# A nanobody against a Halovenus HTH domain-containing protein

The target was an HTH domain-containing protein from Halovenus.

Target sequence: MSEHGRETTYGLEDVTAVFEAREDYAEPLTATEVADELGCSRRTALNKLHDLESETDLTSKTVGARSRVWWIPVHV

Starting nanobody, numbered sequentially along the chain: QVQLVESGGGLVQAGGSLRLSCAASGRAFGLAITGWFRQAPGKEREFVAAIILNDGSTYYADSVKGRFTISRDNAKNTVYLQMNSLKPEDTAVYYCAAAVLLSKDFTGPSGYSYWGQGTQVTVSS

The two are predicted to dock like this:
């Protein structure tokens, strides 16, 4: 269940787990896709994605005019 | 998910050597880092060593530098900790840890998502 203003309810481990649940860890995800998996607002997911990117090697890129995607980088 | 299994712990006299192994299974291909932590009775879990898997860079706590060597066998998804010149102060439960995202602070346990059950190392005088 998702509610507005639940930004502080989710830790960085919860966001990381969304990516780890993918069949391919490097699958790019939008903030909306992460929010859907967590059951939170897009704003909350976006804030946590920025936090995780600042603390880890999580990577992002702007796609098209207005979309941003995040992924776990390949470690070869 | 990733499962980690440690082995190689035991009882050894001071000055002796042991080699710990950490075997990773499951989706281990995606691991960015594997490290070793240890916890003595009544103390916090402390960083021992880590290896960054894409370039093989290694890092050590000051207390073990020059005595311990971390290495990886990519073919077996196994990381080793060679412990030489062991001291009674090295007595602890040793934990293997790993993560798919490389934390900027990988000397802390919070940077790791997967943990083994631990293996006891006891160094007698």
């Amino acid at each position: 269940m998702s509610e507005h203003g639940r930004e502080t309810t989710y830790g960085l481990e919860d966001v990381t787990a969304v990516f780890e649940a993918r069949e391919d860890y490097a699958e790019p995800l939008t903030a909306t896709e992460v929010a859907d998996e967590l059951g939170c607002s897009r704003r909350t997911a976006l804030n946590k994605l920025h936090d995780l990117e600042s603390e880890t090697d999580l990577t992002s890129k702007t796609v098209g005019a207005r979309s941003r995607v995040w992924w776990i980088p390949v470690h070869v | 998910q990733v499962q980690l299994v440690e082995s190689g712990g035991g009882l050894v006299q001071a000055g002796g050597s042991l080699r710990l192994s950490c075997a990773a299974s499951g989706r281990a291909f995606g691991l960015a880092i594997t490290g070793w932590f240890r916890q003595a009775p009544g103390k916090e879990r402390e960083f021992v060593a880590a290896i960054i898997l894409n370039d093989g860079s290694t890092y050590y706590a000051d207390s073990v530098k020059g005595r311990f060597t971390i290495s990886r066998d990519n073919a077996k998804n196994t990381v080793y900790l060679q412990m030489n010149s062991l001291k009674p102060e090295d007595t602890a439960v040793y934990y293997c840890a790993a993560a798919v995202l490389l934390s900027k602070d990988f000397t802390g346990p919070s940077g790791y998502s997967y943990w083994g059950q631990g293996t006891q190392v006891t160094v007698s005088s």

All structures and binding outcomes here are computer predictions, not measurements.

## CDR1 and the core of CDR3

The first mutant combined R27F and L101Y. In the starting parent, R27 hydrogen-bonded to the target backbone at E20, R22 and E23, while L101 nestled among the target's T16, L52, T56, L58 and I72. The modelled interaction became far weaker. No reliable pose emerged, so lost hydrogen bonds and a crowded pocket were both possible causes.

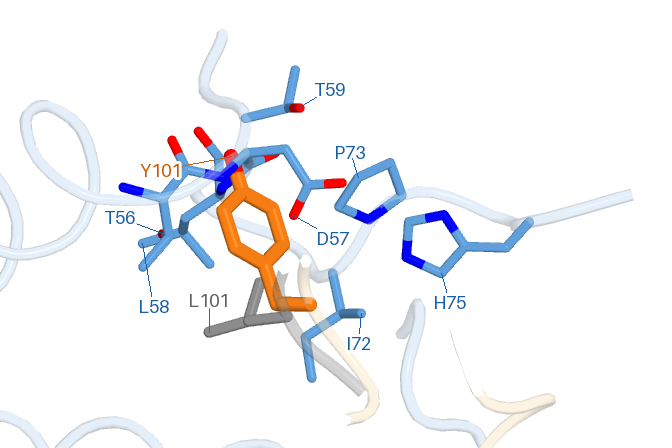
L101Y overlaid on the parent's pose near target T56, L58 and I72, with the old side chain gray, the new one orange and target residues blue. Each close-up shows one of several predicted models, with close polar atoms joined by dashes; the text follows the consensus of the predictions, so the two can differ.

V100N and L102S replaced a valine lying against the target's E20 and Y25 and a leucine that met its D57. This mutant was much less likely to bind, by the model. It could not be placed with confidence, perhaps because polar groups now flanked L101.

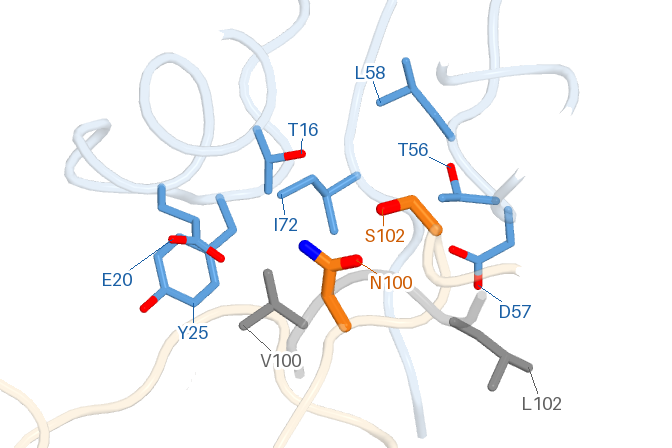
V100N and L102S overlaid on the parent's pose near target E20, Y25 and D57.

R27Q and V100A changed the backbone-binding arginine and that same valine. The pair was predicted to be beneficial and became the parent. Q27 kept hydrogen bonds to the target backbone at R22 and E23, and A100 still touched the target's Y25. Several contacts disappeared, so the gain had no evident explanation.

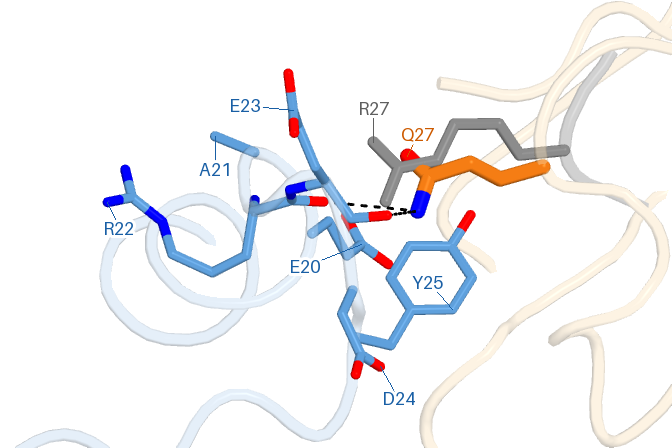
R27Q beside target R22, E23 and Y25.

Q27V then replaced the glutamine that bonded to the target's R22 and E23. It scored far below the parent. Valine made no lasting contact, suggesting that this site needed the reach and hydrogen-bond donor shared by glutamine and arginine.

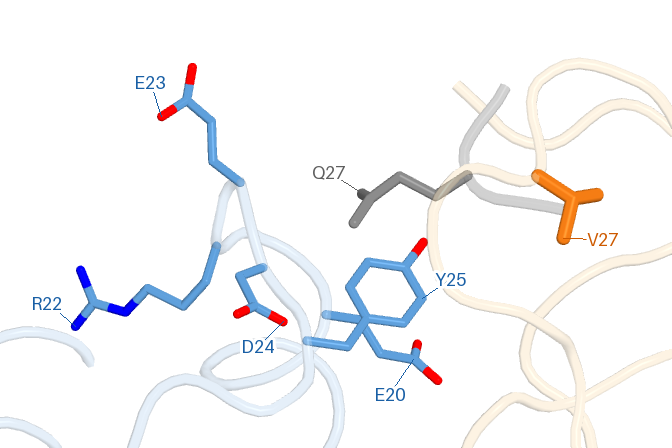
Q27V near target R22, E23 and Y25.

## The H75 edge, the pocket and the acidic loop

N54Y altered a CDR2 residue hydrogen-bonded to the backbone of target H75, and L101I the leucine in the target's L52–L58–I72 pocket. The modelled interaction weakened. Y54 touched H75 without the bond, and I101 lost the target's T16 and D57; either change could have been responsible.

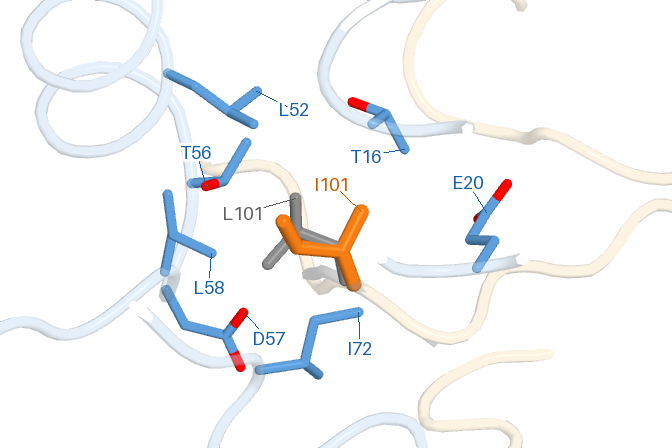
L101I among target T16, L52, T56, L58 and I72.

Q27I again exchanged the amide that bonded to the target's acidic loop at R22 and E23. The edit was predicted to be strongly deleterious. Isoleucine rested on the target's Y25 but made no hydrogen bonds, so nonpolar contact apparently could not substitute for them.

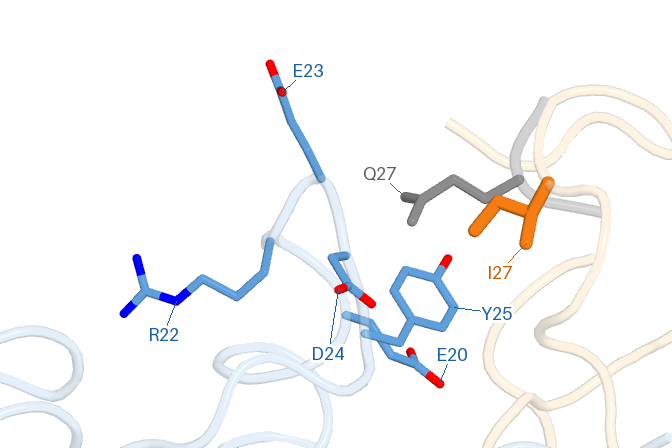
Q27I near target R22, E23 and Y25.

The next mutant carried L31F, N54D, S103T and Y114I. In the parent, L31 grazed the target's Y25, N54 bonded to its H75, S103 brushed E55 and T56, and Y114 leaned on E20. Predicted binding fell sharply. Without a dependable pose, no single edit could be blamed.

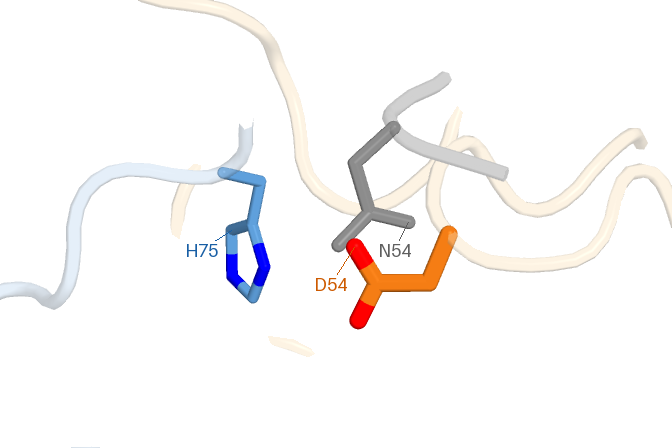
N54D beside target H75.

N54M, L101S, L102I and Y114A changed the residues facing the target's H75, pocket, D57 and E20, respectively. The result scored far below the parent. Its placement was uncertain, though a small, polar serine would plausibly have left the pocket underfilled.

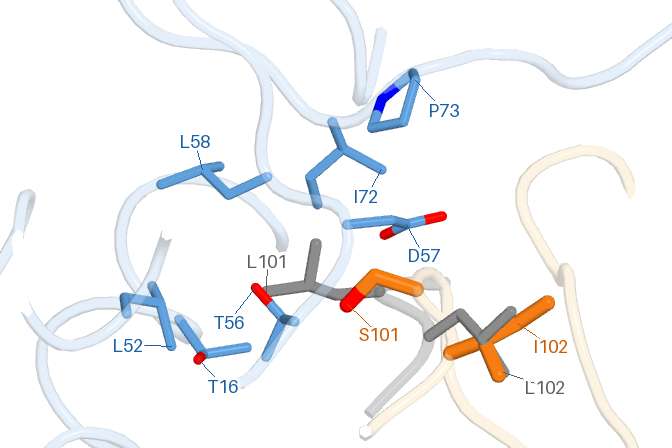
L101S and L102I overlaid on the parent's pose near target L52, D57, L58 and I72.

## The D24–Y25 surface and the S54–D57 segment

G30Y, L102N, S103A and K104R came together. G30 had only skimmed the target's Y25, while L102 and K104 made backbone hydrogen bonds with its D57 and E55, and S103 lightly touched E55 and T56. By the model, this mutant was more likely to bind, and it became the parent. Y30 hydrogen-bonded to the target's D24 and lay against Y25 and V74. N102 added a bond to D57, and R104 kept the lysine's contacts. The newly covered surface at Y30 was a plausible, though not isolated, source of the gain.

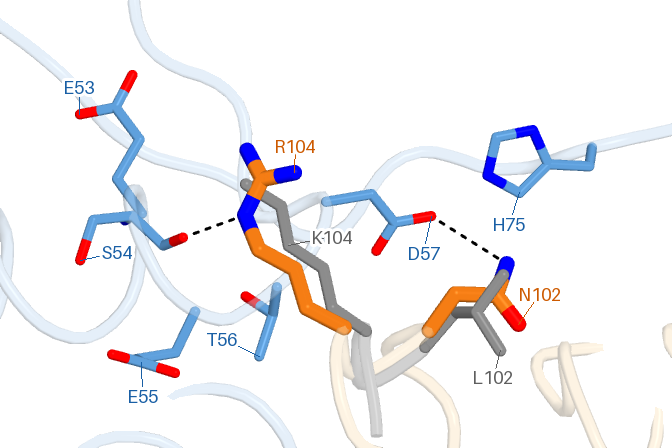
K104R and L102N along target S54, E55, T56 and D57.

Q27P, Y30W, S110A and Y114E followed. Q27 had bonded to the target's R22 and E23, Y30 to its D24, and Y114 to its E20 and Y25, whereas S110 had no stable partner. The modelled interaction grew much weaker. Those hydrogen bonds vanished, and E114 sat close to the target's E20, where like charges probably repelled.

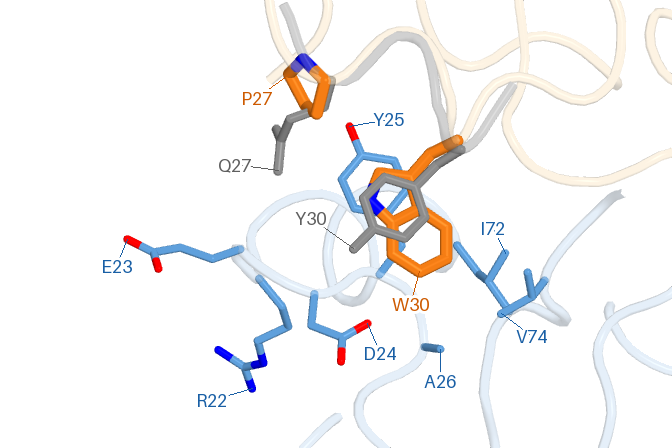
Y30W and Q27P near target E23, D24, Y25 and V74.

L101Y and Y114L replaced the pocket leucine and the tyrosine bonded to the target's E20 and Y25. Together they were predicted to be highly deleterious. No trustworthy pose was found, as with the earlier Y101 mutant, although neither tested that edit alone.

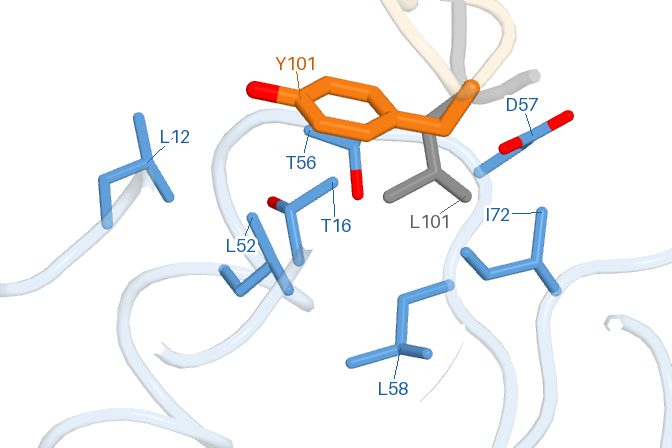
L101Y among target T16, L52, L58 and I72.

Y30R and L101D put charges in place of the ring on the target's D24 and Y25 and the leucine in its pocket. Binding became far less likely, by the model. The pose was unresolved, but burying a carboxylate among nonpolar residues would be expected to be costly.

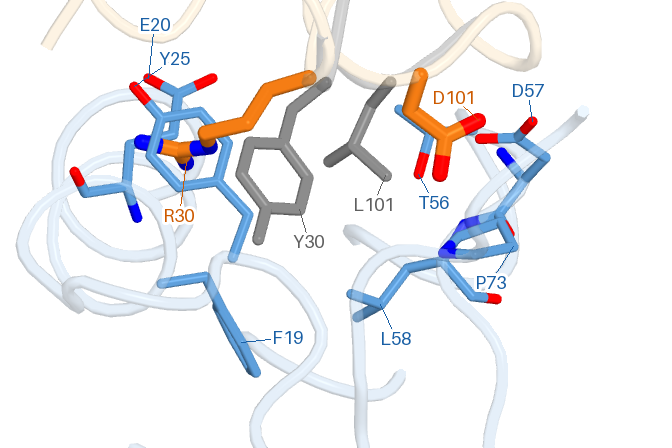
Y30R and L101D overlaid on the parent's pose near target Y25, T56 and L58.

## The pocket and neighbouring D57

N102L restored leucine where asparagine had bonded to the target's D57 through both backbone and side chain. It scored above the parent and was carried forward. The backbone bonds remained, and R104 gained one to the backbone of target T56. The asparagine's extra bond was apparently dispensable, and the earlier gain had probably come despite L102N.

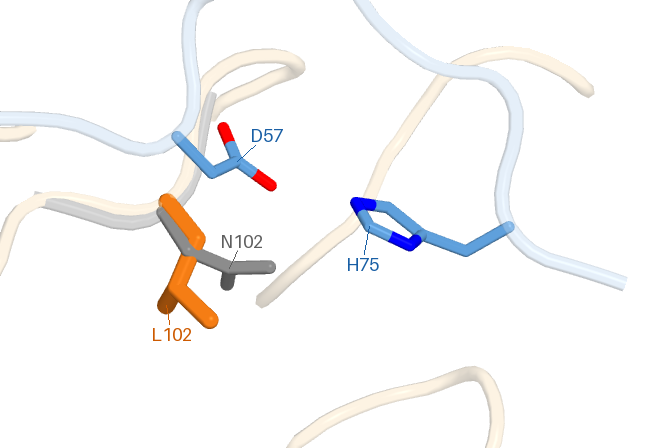
N102L near target D57 and H75.

L101V shortened the side chain touching the target's T16, L52, T56, L58 and I72. The modelled interaction became weaker. Valine reached only T56 and I72, and presumably left part of the pocket empty.

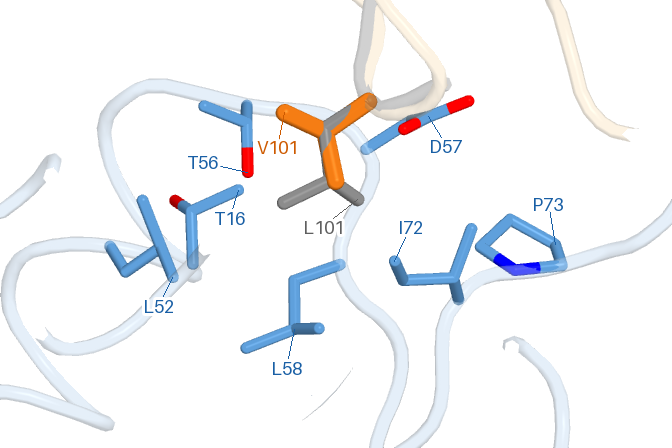
L101V among target L52, T56, L58 and I72.

L101I and L102N changed the pocket leucine and its neighbour on the target's D57. The mutant scored far below the parent. I101 touched only the target's T56 and L58, and R104 lost its bond to T56. Asparagine had already fared worse than leucine at 102, and isoleucine's branching close to the backbone may have added a poor fit.

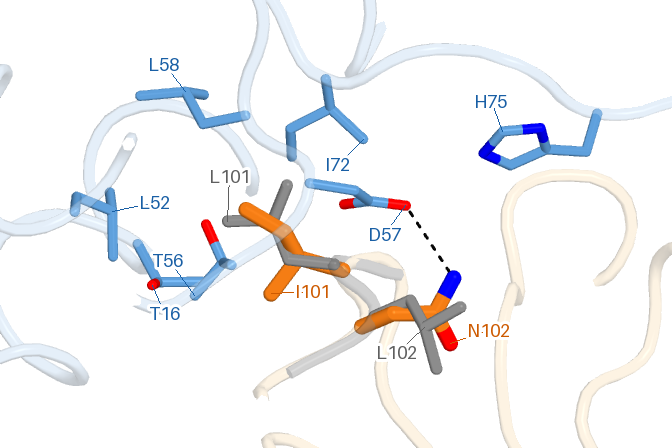
L101I and L102N near target T56, D57 and L58.

L102F enlarged the residue lying against the target's D57. It was predicted to be deleterious. Phenylalanine kept the same contacts, which therefore did not account for the loss.

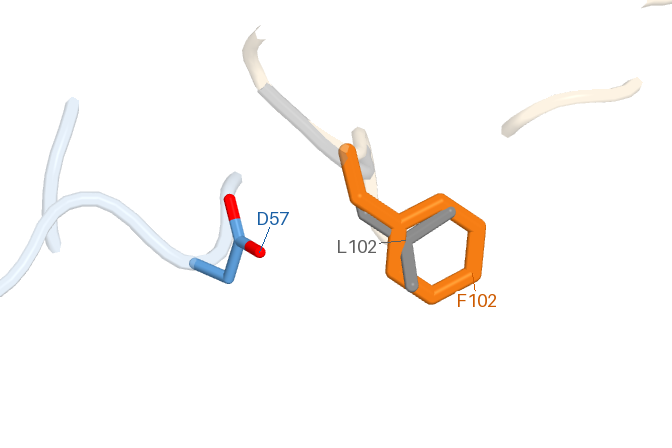
L102F beside target D57.

## The flanks at V74, E20 and E55

Q27M, F29D, S110A and S113I were made together. Q27 had bonded to the backbone of target E23, F29 rested on its V74, S110 grazed E13, and S113 bonded to E20. Predicted binding dropped steeply. No credible pose remained, possibly because hydrogen-bonding groups were removed while a charge was introduced beside a nonpolar contact.

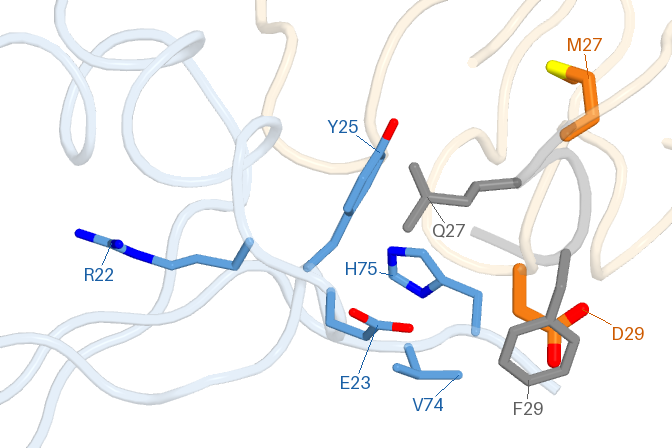
Q27M and F29D overlaid on the parent's pose near target E23, Y25 and V74.

Y30F, A100V, L101F and Y114R altered, respectively, the residues meeting the target's D24, its Y25 and I72, its pocket, and its E20. The model made this mutant much less likely to bind. F101 reached further, to the target's L12, V15 and F19, and R114 formed a salt bridge with E20. However, the hydrogen bonds from Y30 to D24, Y114 to Y25 and S113 to E20 were lost. These losses, or strain from the larger ring, may have outweighed the new contacts.

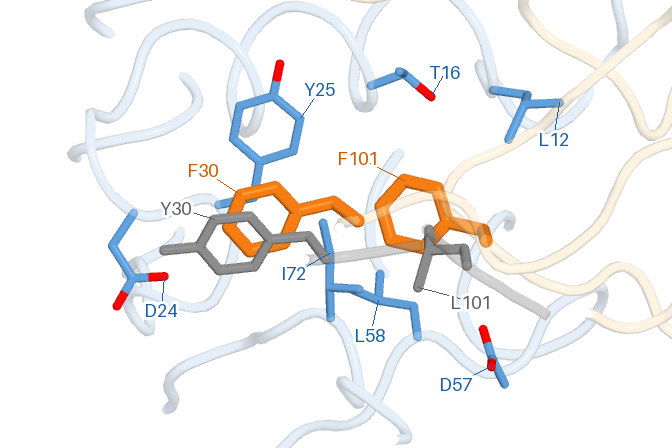
L101F and Y30F near target L12, T16, D24 and Y25.

A103S changed a residue that only brushed the target's E55 and T56. The edit was predicted to be neutral, and the parent was retained. Serine made the same faint contact, suggesting that either small side chain suited this position.

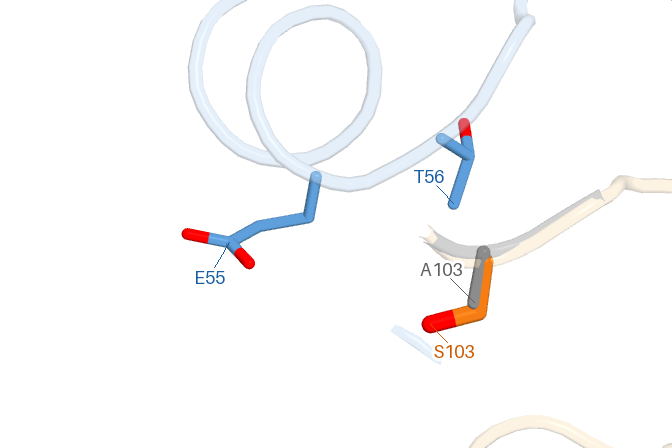
A103S beside target E55 and T56.

## What the target wants from a binder

The best design was the N102L mutant, which scored far above the starting nanobody and had a confidently modelled interface. It differed from the start by R27Q, G30Y, V100A, S103A and K104R.

Final sequence: QVQLVESGGGLVQAGGSLRLSCAASGQAFYLAITGWFRQAPGKEREFVAAIILNDGSTYYADSVKGRFTISRDNAKNTVYLQMNSLKPEDTAVYYCAAAALLARDFTGPSGYSYWGQGTQVTVSS

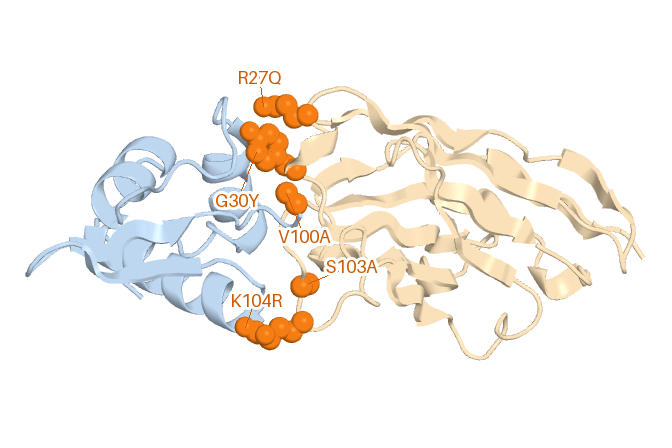
The final complex, with the target pale blue, the binder pale orange and side chains that differ from the start as orange spheres.

The predictions favored leucine at binder position 101, filling the target pocket formed by T16, L52, T56, L58 and I72. Valine alone was worse, as was every combination with another residue there. Beside it, the binder's backbone at 102 and 104 paired with the target's D57 and E55. Leucine outperformed asparagine and phenylalanine at 102, while alanine and serine served equally at 103.

At the target's acidic loop, the predictions favored glutamine at 27, donating hydrogen bonds to the backbone, and tyrosine at 30, bonding to D24 while covering Y25 and V74. The binder's S113 and Y114 supplied hydroxyls to the target's E20. Support for Y30, A100, R104, S113 and Y114 came only from combined edits.

The model most clearly disfavored valine or isoleucine at 27. Mutants with polar or aromatic residues at 101, or a negative charge beside the target's E20, also fared poorly, and added contacts did not by themselves improve predicted binding.